Student: The target is nucleoid-associated protein H7338_01405, from the Terrabacteria group: MRNLGGGMGDMGKIMKQAQQMQAKLLEAQNELASVEVQGTSGGGLVKITVTGKHEVKSVTIAKEAVDPEDVETLEDLVLAACRDAISKANAVAQGKMNDATGGMPIPGMDKMF

The starting antibody Fv is: VH: DVQLQESGPSLVKPSQTLSLTCSVTGDHDDDSYWSWIRKFPGNRLEYMGYVFKTGNPFYNPSLKSRISITRDTSKNQYYLDLNSVTTEDTATYYCANDELDYWGQGTLVTVSA VL: DIVLTQSPATLSVTPGNSVSLSCRASQSINYLLHWYQQKSHESPRLLIKYARQLLSGIPSRFSGSGSGTDFTLSINSVETEDFGMYFCQQNFDLPLTFGGGTKLEIK

How does it sit?

Tutor: The light chain lies along a target helix from Lys88 to Asp99, while the heavy chain meets the loop at Gly42 and Gly43. H: and L: mark the antibody chains, each numbered sequentially; unprefixed residues are the target's. Every structure and outcome here is computed, not measured.

Student: True or false: with threonine in place of L:Tyr31, the mutant binds less tightly than the start.

Tutor: True, far less tightly by prediction. The tyrosine packs on Val92, Gly95 and Lys96 and hydrogen-bonds to Asp99. Threonine is probably too short for both jobs, though its placement is uncertain.

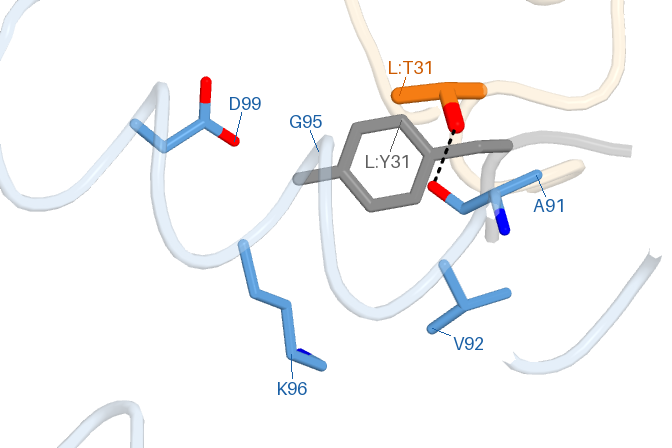
Threonine in place of L:Tyr31 near Val92 and Asp99, with the old side chain gray, the new orange and target residues blue. Dashes in these pictures mark polar contacts in a single prediction; only those that persist from model to model count as bonds in the text.

Student: Up, down or flat for isoleucine in place of L:Tyr31?

Tutor: Predicted binding goes down. No reliable pose emerges, but isoleucine, although hydrophobic, offers neither a ring nor a hydroxyl for Asp99.

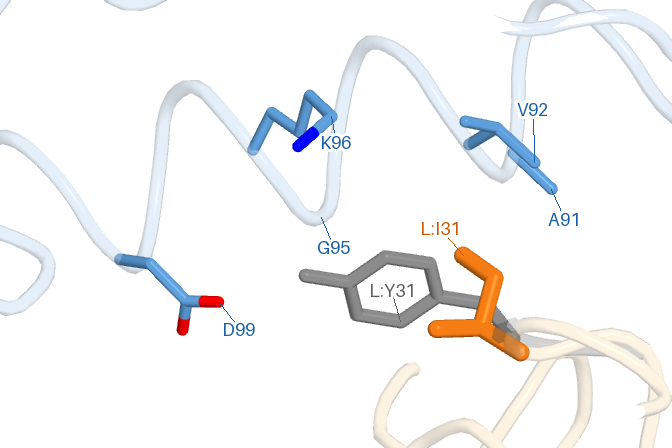
Isoleucine in place of L:Tyr31, near Val92 and Asp99.

Student: How does tryptophan in place of H:Phe58 compare?

Tutor: It probably underperforms the start. Phenylalanine rests against Gly43. A larger ring may crowd that loop, but the modelled pose is too uncertain to tell.

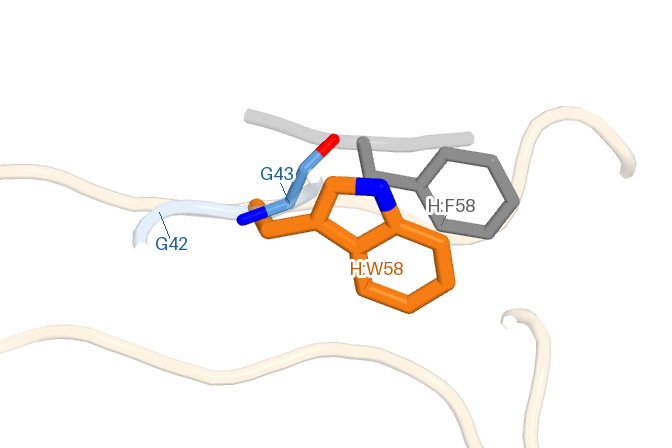
Tryptophan in place of H:Phe58, beside Gly42 and Gly43.

Student: Does histidine in place of L:Tyr31 enhance affinity?

Tutor: No, predicted affinity is diminished, with no dependable pose. Histidine has a ring and can hydrogen-bond, but may not reach Asp99.

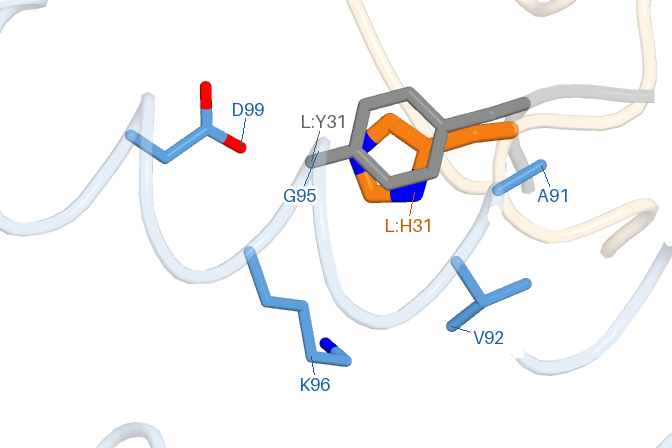
Histidine in place of L:Tyr31, near Gly95 and Asp99.

Student: Does phenylalanine in place of L:Leu32 strengthen or weaken binding?

Tutor: It is predicted to strengthen it, and becomes the current lead. Leucine packs on Lys88; phenylalanine also reaches Val92, plausibly covering more nonpolar surface. Nearby, L:Asn30 leaves Val92 and L:Arg52 gains Asn98.

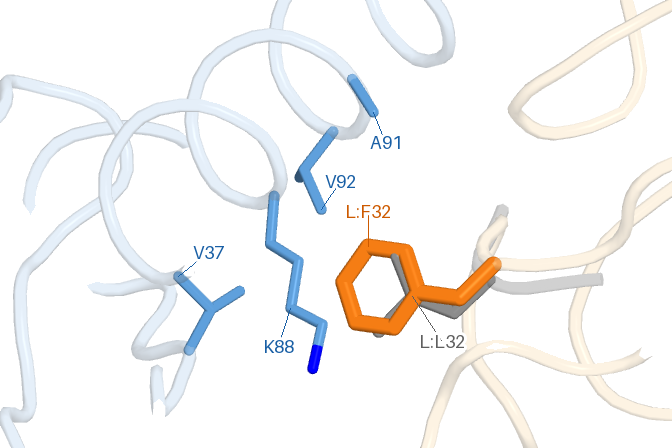
Phenylalanine in place of L:Leu32, near Lys88 and Val92.

Student: Is the mutant with tryptophan in place of L:Phe32 a better binder?

Tutor: No, it is predicted to be far worse. Its pose is unresolved, but the space where phenylalanine meets Lys88 and Val92 may not admit a double ring.

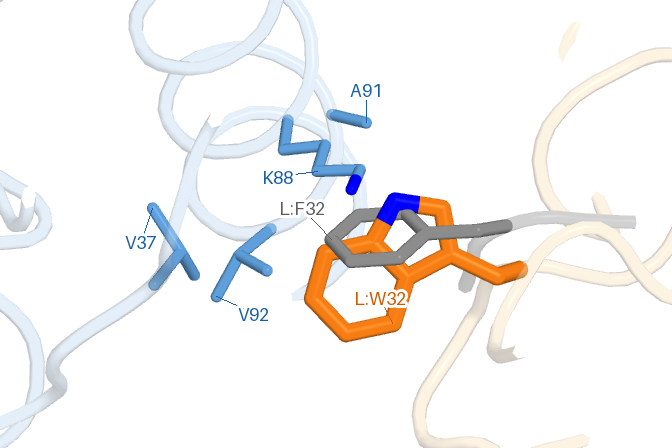
Tryptophan in place of L:Phe32, near Lys88 and Val92.

Student: True or false: phenylalanine in place of L:Tyr31 binds less tightly than the current lead.

Tutor: True, as modelled. The ring still packs on Val92 and Gly95, but the Asp99 hydrogen bond goes, suggesting that the hydroxyl matters. L:Arg52 also loses Asn98, while H:Asn56 gains Thr73.

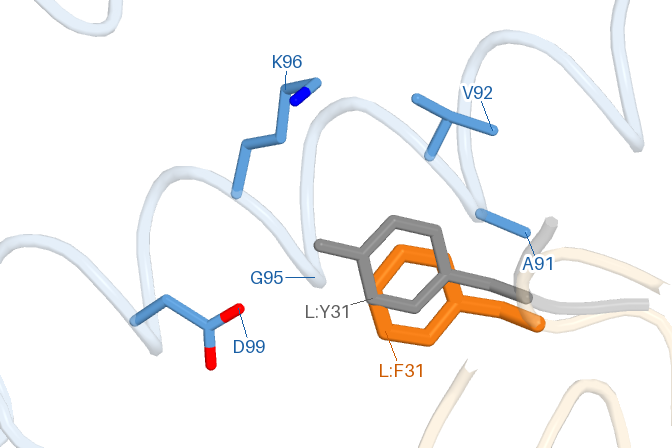
Phenylalanine in place of L:Tyr31, near Val92, Gly95 and Asp99.

Student: Up, down or flat for aspartate in place of L:Leu94?

Tutor: Up, by prediction, so this mutant becomes the current lead. Leucine only grazes Gly43 by now, whereas aspartate packs against it. H:Thr54 gains a hydrogen bond to Asp76 and H:Asn56 one to Thr73, though H:Tyr50 loses its bond to Gly43. The benefit may come partly from the heavy chain settling differently.

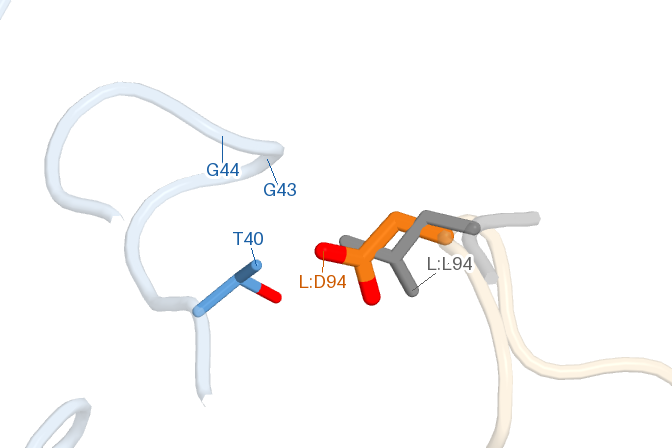
Aspartate in place of L:Leu94, near Thr40, Gly43 and Gly44.

Student: How does lysine in place of H:Tyr50 compare?

Tutor: It probably underperforms the current lead. Tyrosine hydrogen-bonds to the Gly42 backbone, while flexible lysine finds no lasting contact. The pose shifts: H:Phe52 leaves Asp76 and Ala80, and H:Thr54 moves from Glu72 to Thr73.

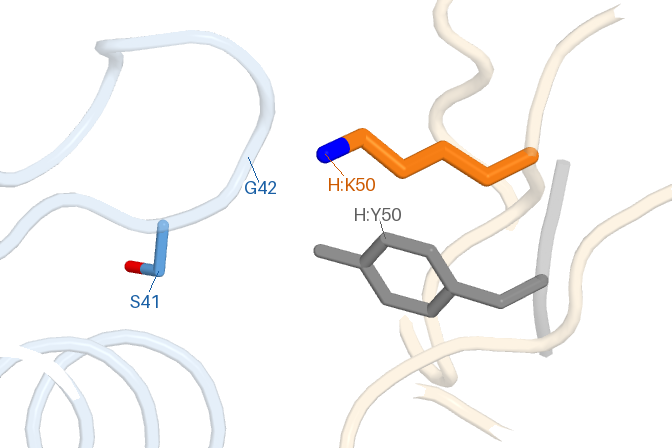
Lysine in place of H:Tyr50, near Ser41 and Gly42.

Student: Does aspartate in place of L:Tyr31 enhance affinity?

Tutor: No, predicted affinity falls sharply. Aspartate keeps none of tyrosine's contacts, and its charge may repel Asp99. The salt bridge from L:Arg52 to Asp99 also disappears, and a new hydrogen bond from L:Asp94 to Thr40 apparently cannot compensate.

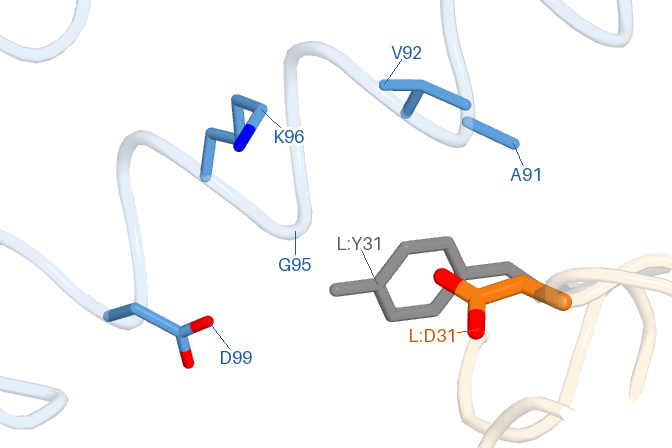
Aspartate in place of L:Tyr31, near Val92 and Asp99.

Student: Does arginine in place of H:Tyr50 strengthen or weaken binding?

Tutor: It is predicted to weaken it. Arginine merely brushes Gly43 and lacks the Gly42 bond. Neighbouring packing rearranges, and H:Thr54 and H:Asn56 lose hydrogen bonds to Asp76 and Thr73, respectively. Tyrosine's rigid ring may position a donor better than either long, charged side chain.

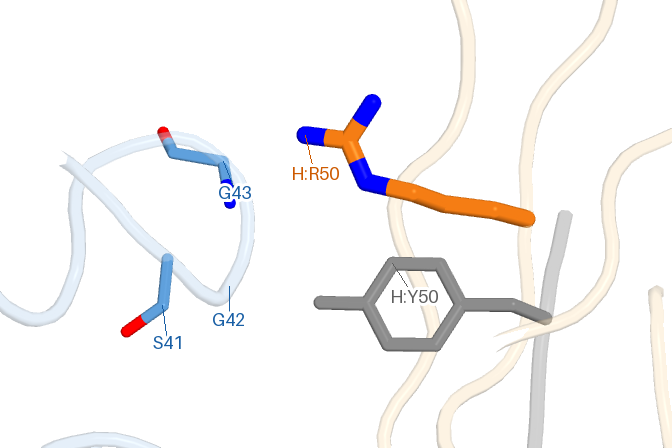
Arginine in place of H:Tyr50, near Gly42 and Gly43.

Student: Is the mutant with tryptophan in place of L:Phe92 a better binder?

Tutor: No, it is predicted to be much worse. Either ring makes only glancing contact with Lys88, so the contacts don't explain the drop.

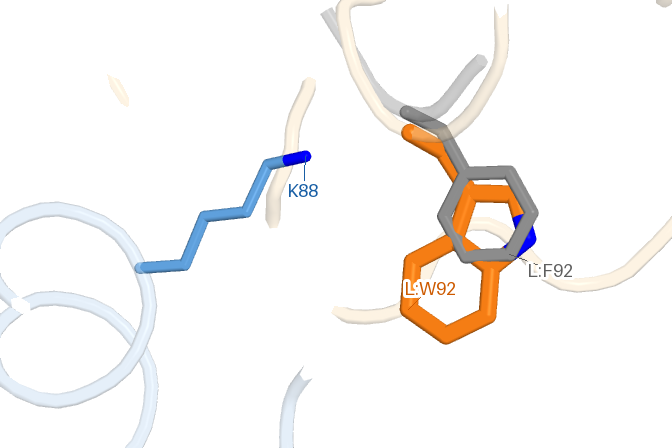
Tryptophan in place of L:Phe92, beside Lys88.

Student: True or false: serine in place of L:Asn91 binds less tightly than the current lead.

Tutor: False; predicted binding is roughly equal, and asparagine stays. Both hydrogen-bond to Lys88 through their own backbone, which probably explains the tolerance.

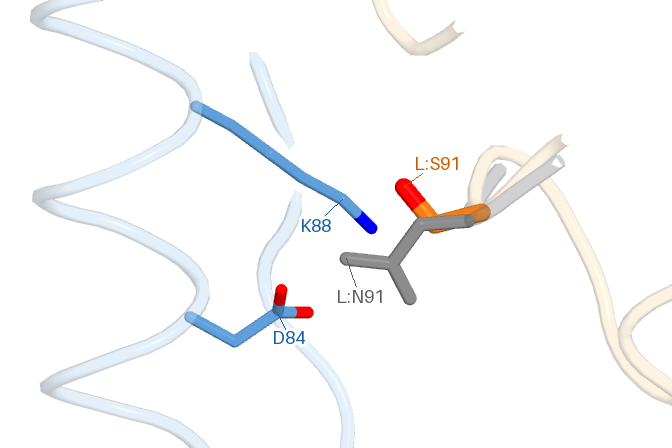
Serine in place of L:Asn91, near Asp84 and Lys88.

Student: Up, down or flat for alanine in place of H:Phe58?

Tutor: Down, as computed. In the current lead, the ring packs on Gly42, Leu45 and Leu77. Alanine keeps only Gly42, presumably leaving the leucines less covered. H:Asn56 also loses its hydrogen bonds and L:Asp94 leaves Gly43, although H:Tyr50 regains its bond there.

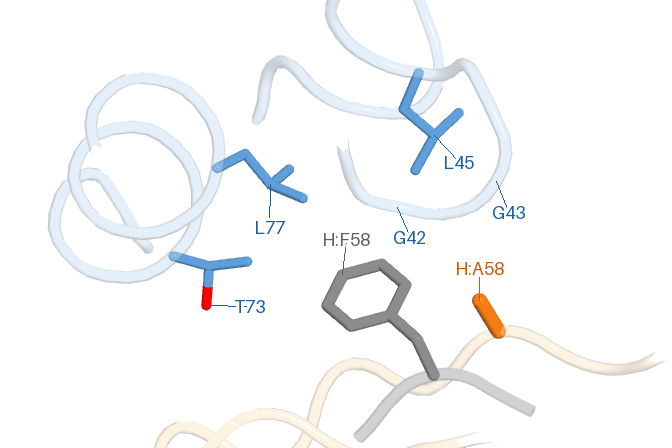
Alanine in place of H:Phe58, near Gly42, Leu45 and Leu77.

Student: How does phenylalanine in place of H:Asn56 compare?

Tutor: It probably outperforms the current lead, and replaces it. Asparagine hydrogen-bonds to Thr73 and Asp76; phenylalanine instead packs on Leu45, Thr73 and Leu77, and burying that hydrophobic patch seems worth the trade. H:Phe58 gives up the leucines and gains Gly43. H:Thr54 now hydrogen-bonds to Thr73, and the H:Asp30 backbone to Arg83.

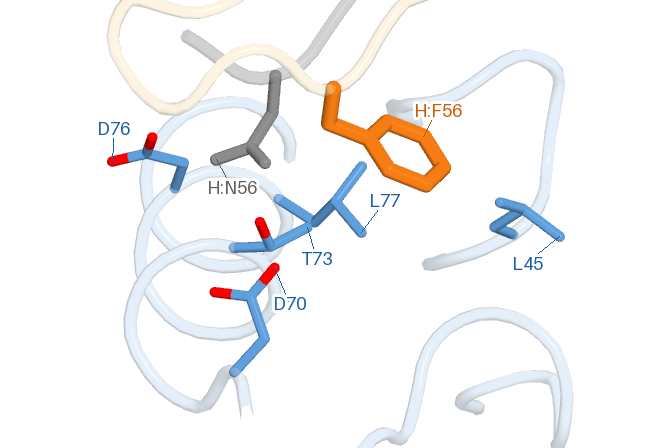
Phenylalanine in place of H:Asn56, near Leu45, Thr73 and Leu77.

Student: Does histidine in place of L:Arg52 enhance affinity?

Tutor: No, predicted affinity is comparable, so arginine stays. Both pack on Gly95 and Asn98. Histidine gives up the Asp99 salt bridge but packs on Gln94 and hydrogen-bonds to the Gln94 and Gly95 backbone. L:Tyr50 loses packing on Lys88, and L:Gln53 on Gln94. Gains and losses appear to cancel.

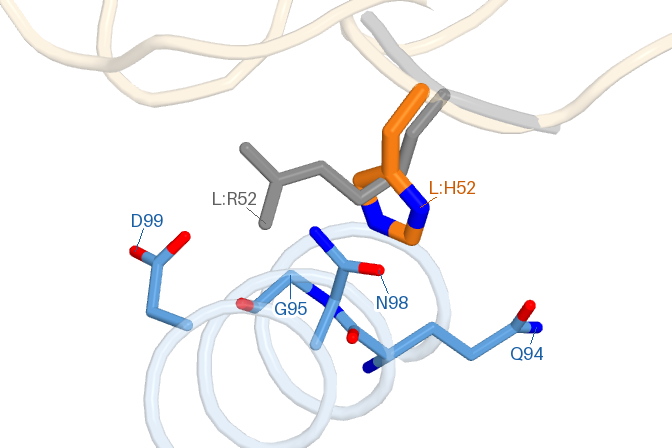
Histidine in place of L:Arg52, near Gln94, Gly95 and Asp99.

Student: Which design is best overall?

Tutor: The one carrying three changes, L:Phe32, L:Asp94 and H:Phe56. It is predicted to bind far better than the start, with a confidently modelled interface: VH: DVQLQESGPSLVKPSQTLSLTCSVTGDHDDDSYWSWIRKFPGNRLEYMGYVFKTGFPFYNPSLKSRISITRDTSKNQYYLDLNSVTTEDTATYYCANDELDYWGQGTLVTVSA VL: DIVLTQSPATLSVTPGNSVSLSCRASQSINYFLHWYQQKSHESPRLLIKYARQLLSGIPSRFSGSGSGTDFTLSINSVETEDFGMYFCQQNFDDPLTFGGGTKLEIK

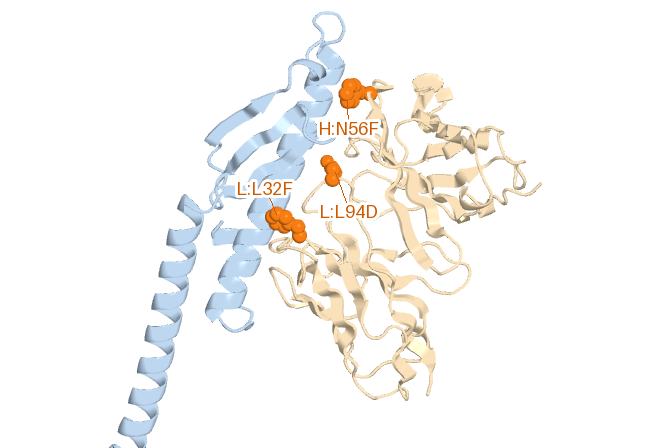
The final complex, with the target pale blue, the binder pale orange and side chains that differ from the start as orange spheres.

Student: So what does this target want?

Tutor: Along the helix from Lys88 to Asp99, the predictions favor L:Tyr31, with its ring on Val92 and Gly95 and its hydroxyl at Asp99, and L:Phe32 against Lys88 and Val92. L:52 accepts arginine or histidine, and L:91, bonding through its backbone, asparagine or serine.

At the glycine loop, they favor H:Tyr50 bonding to Gly42, H:Phe58 packing alongside, and aspartate over leucine at L:94, perhaps for indirect reasons. The patch at Leu45 and Leu77 suits a hydrophobic ring at H:56. H:Phe52 and H:Thr54 add packing and hydrogen bonds around Asp76, though neither is varied here.

The predictions argue against tryptophan at L:32, L:92 or H:58, alanine at H:58, lysine or arginine at H:50, and every replacement tried for L:Tyr31, especially threonine and aspartate.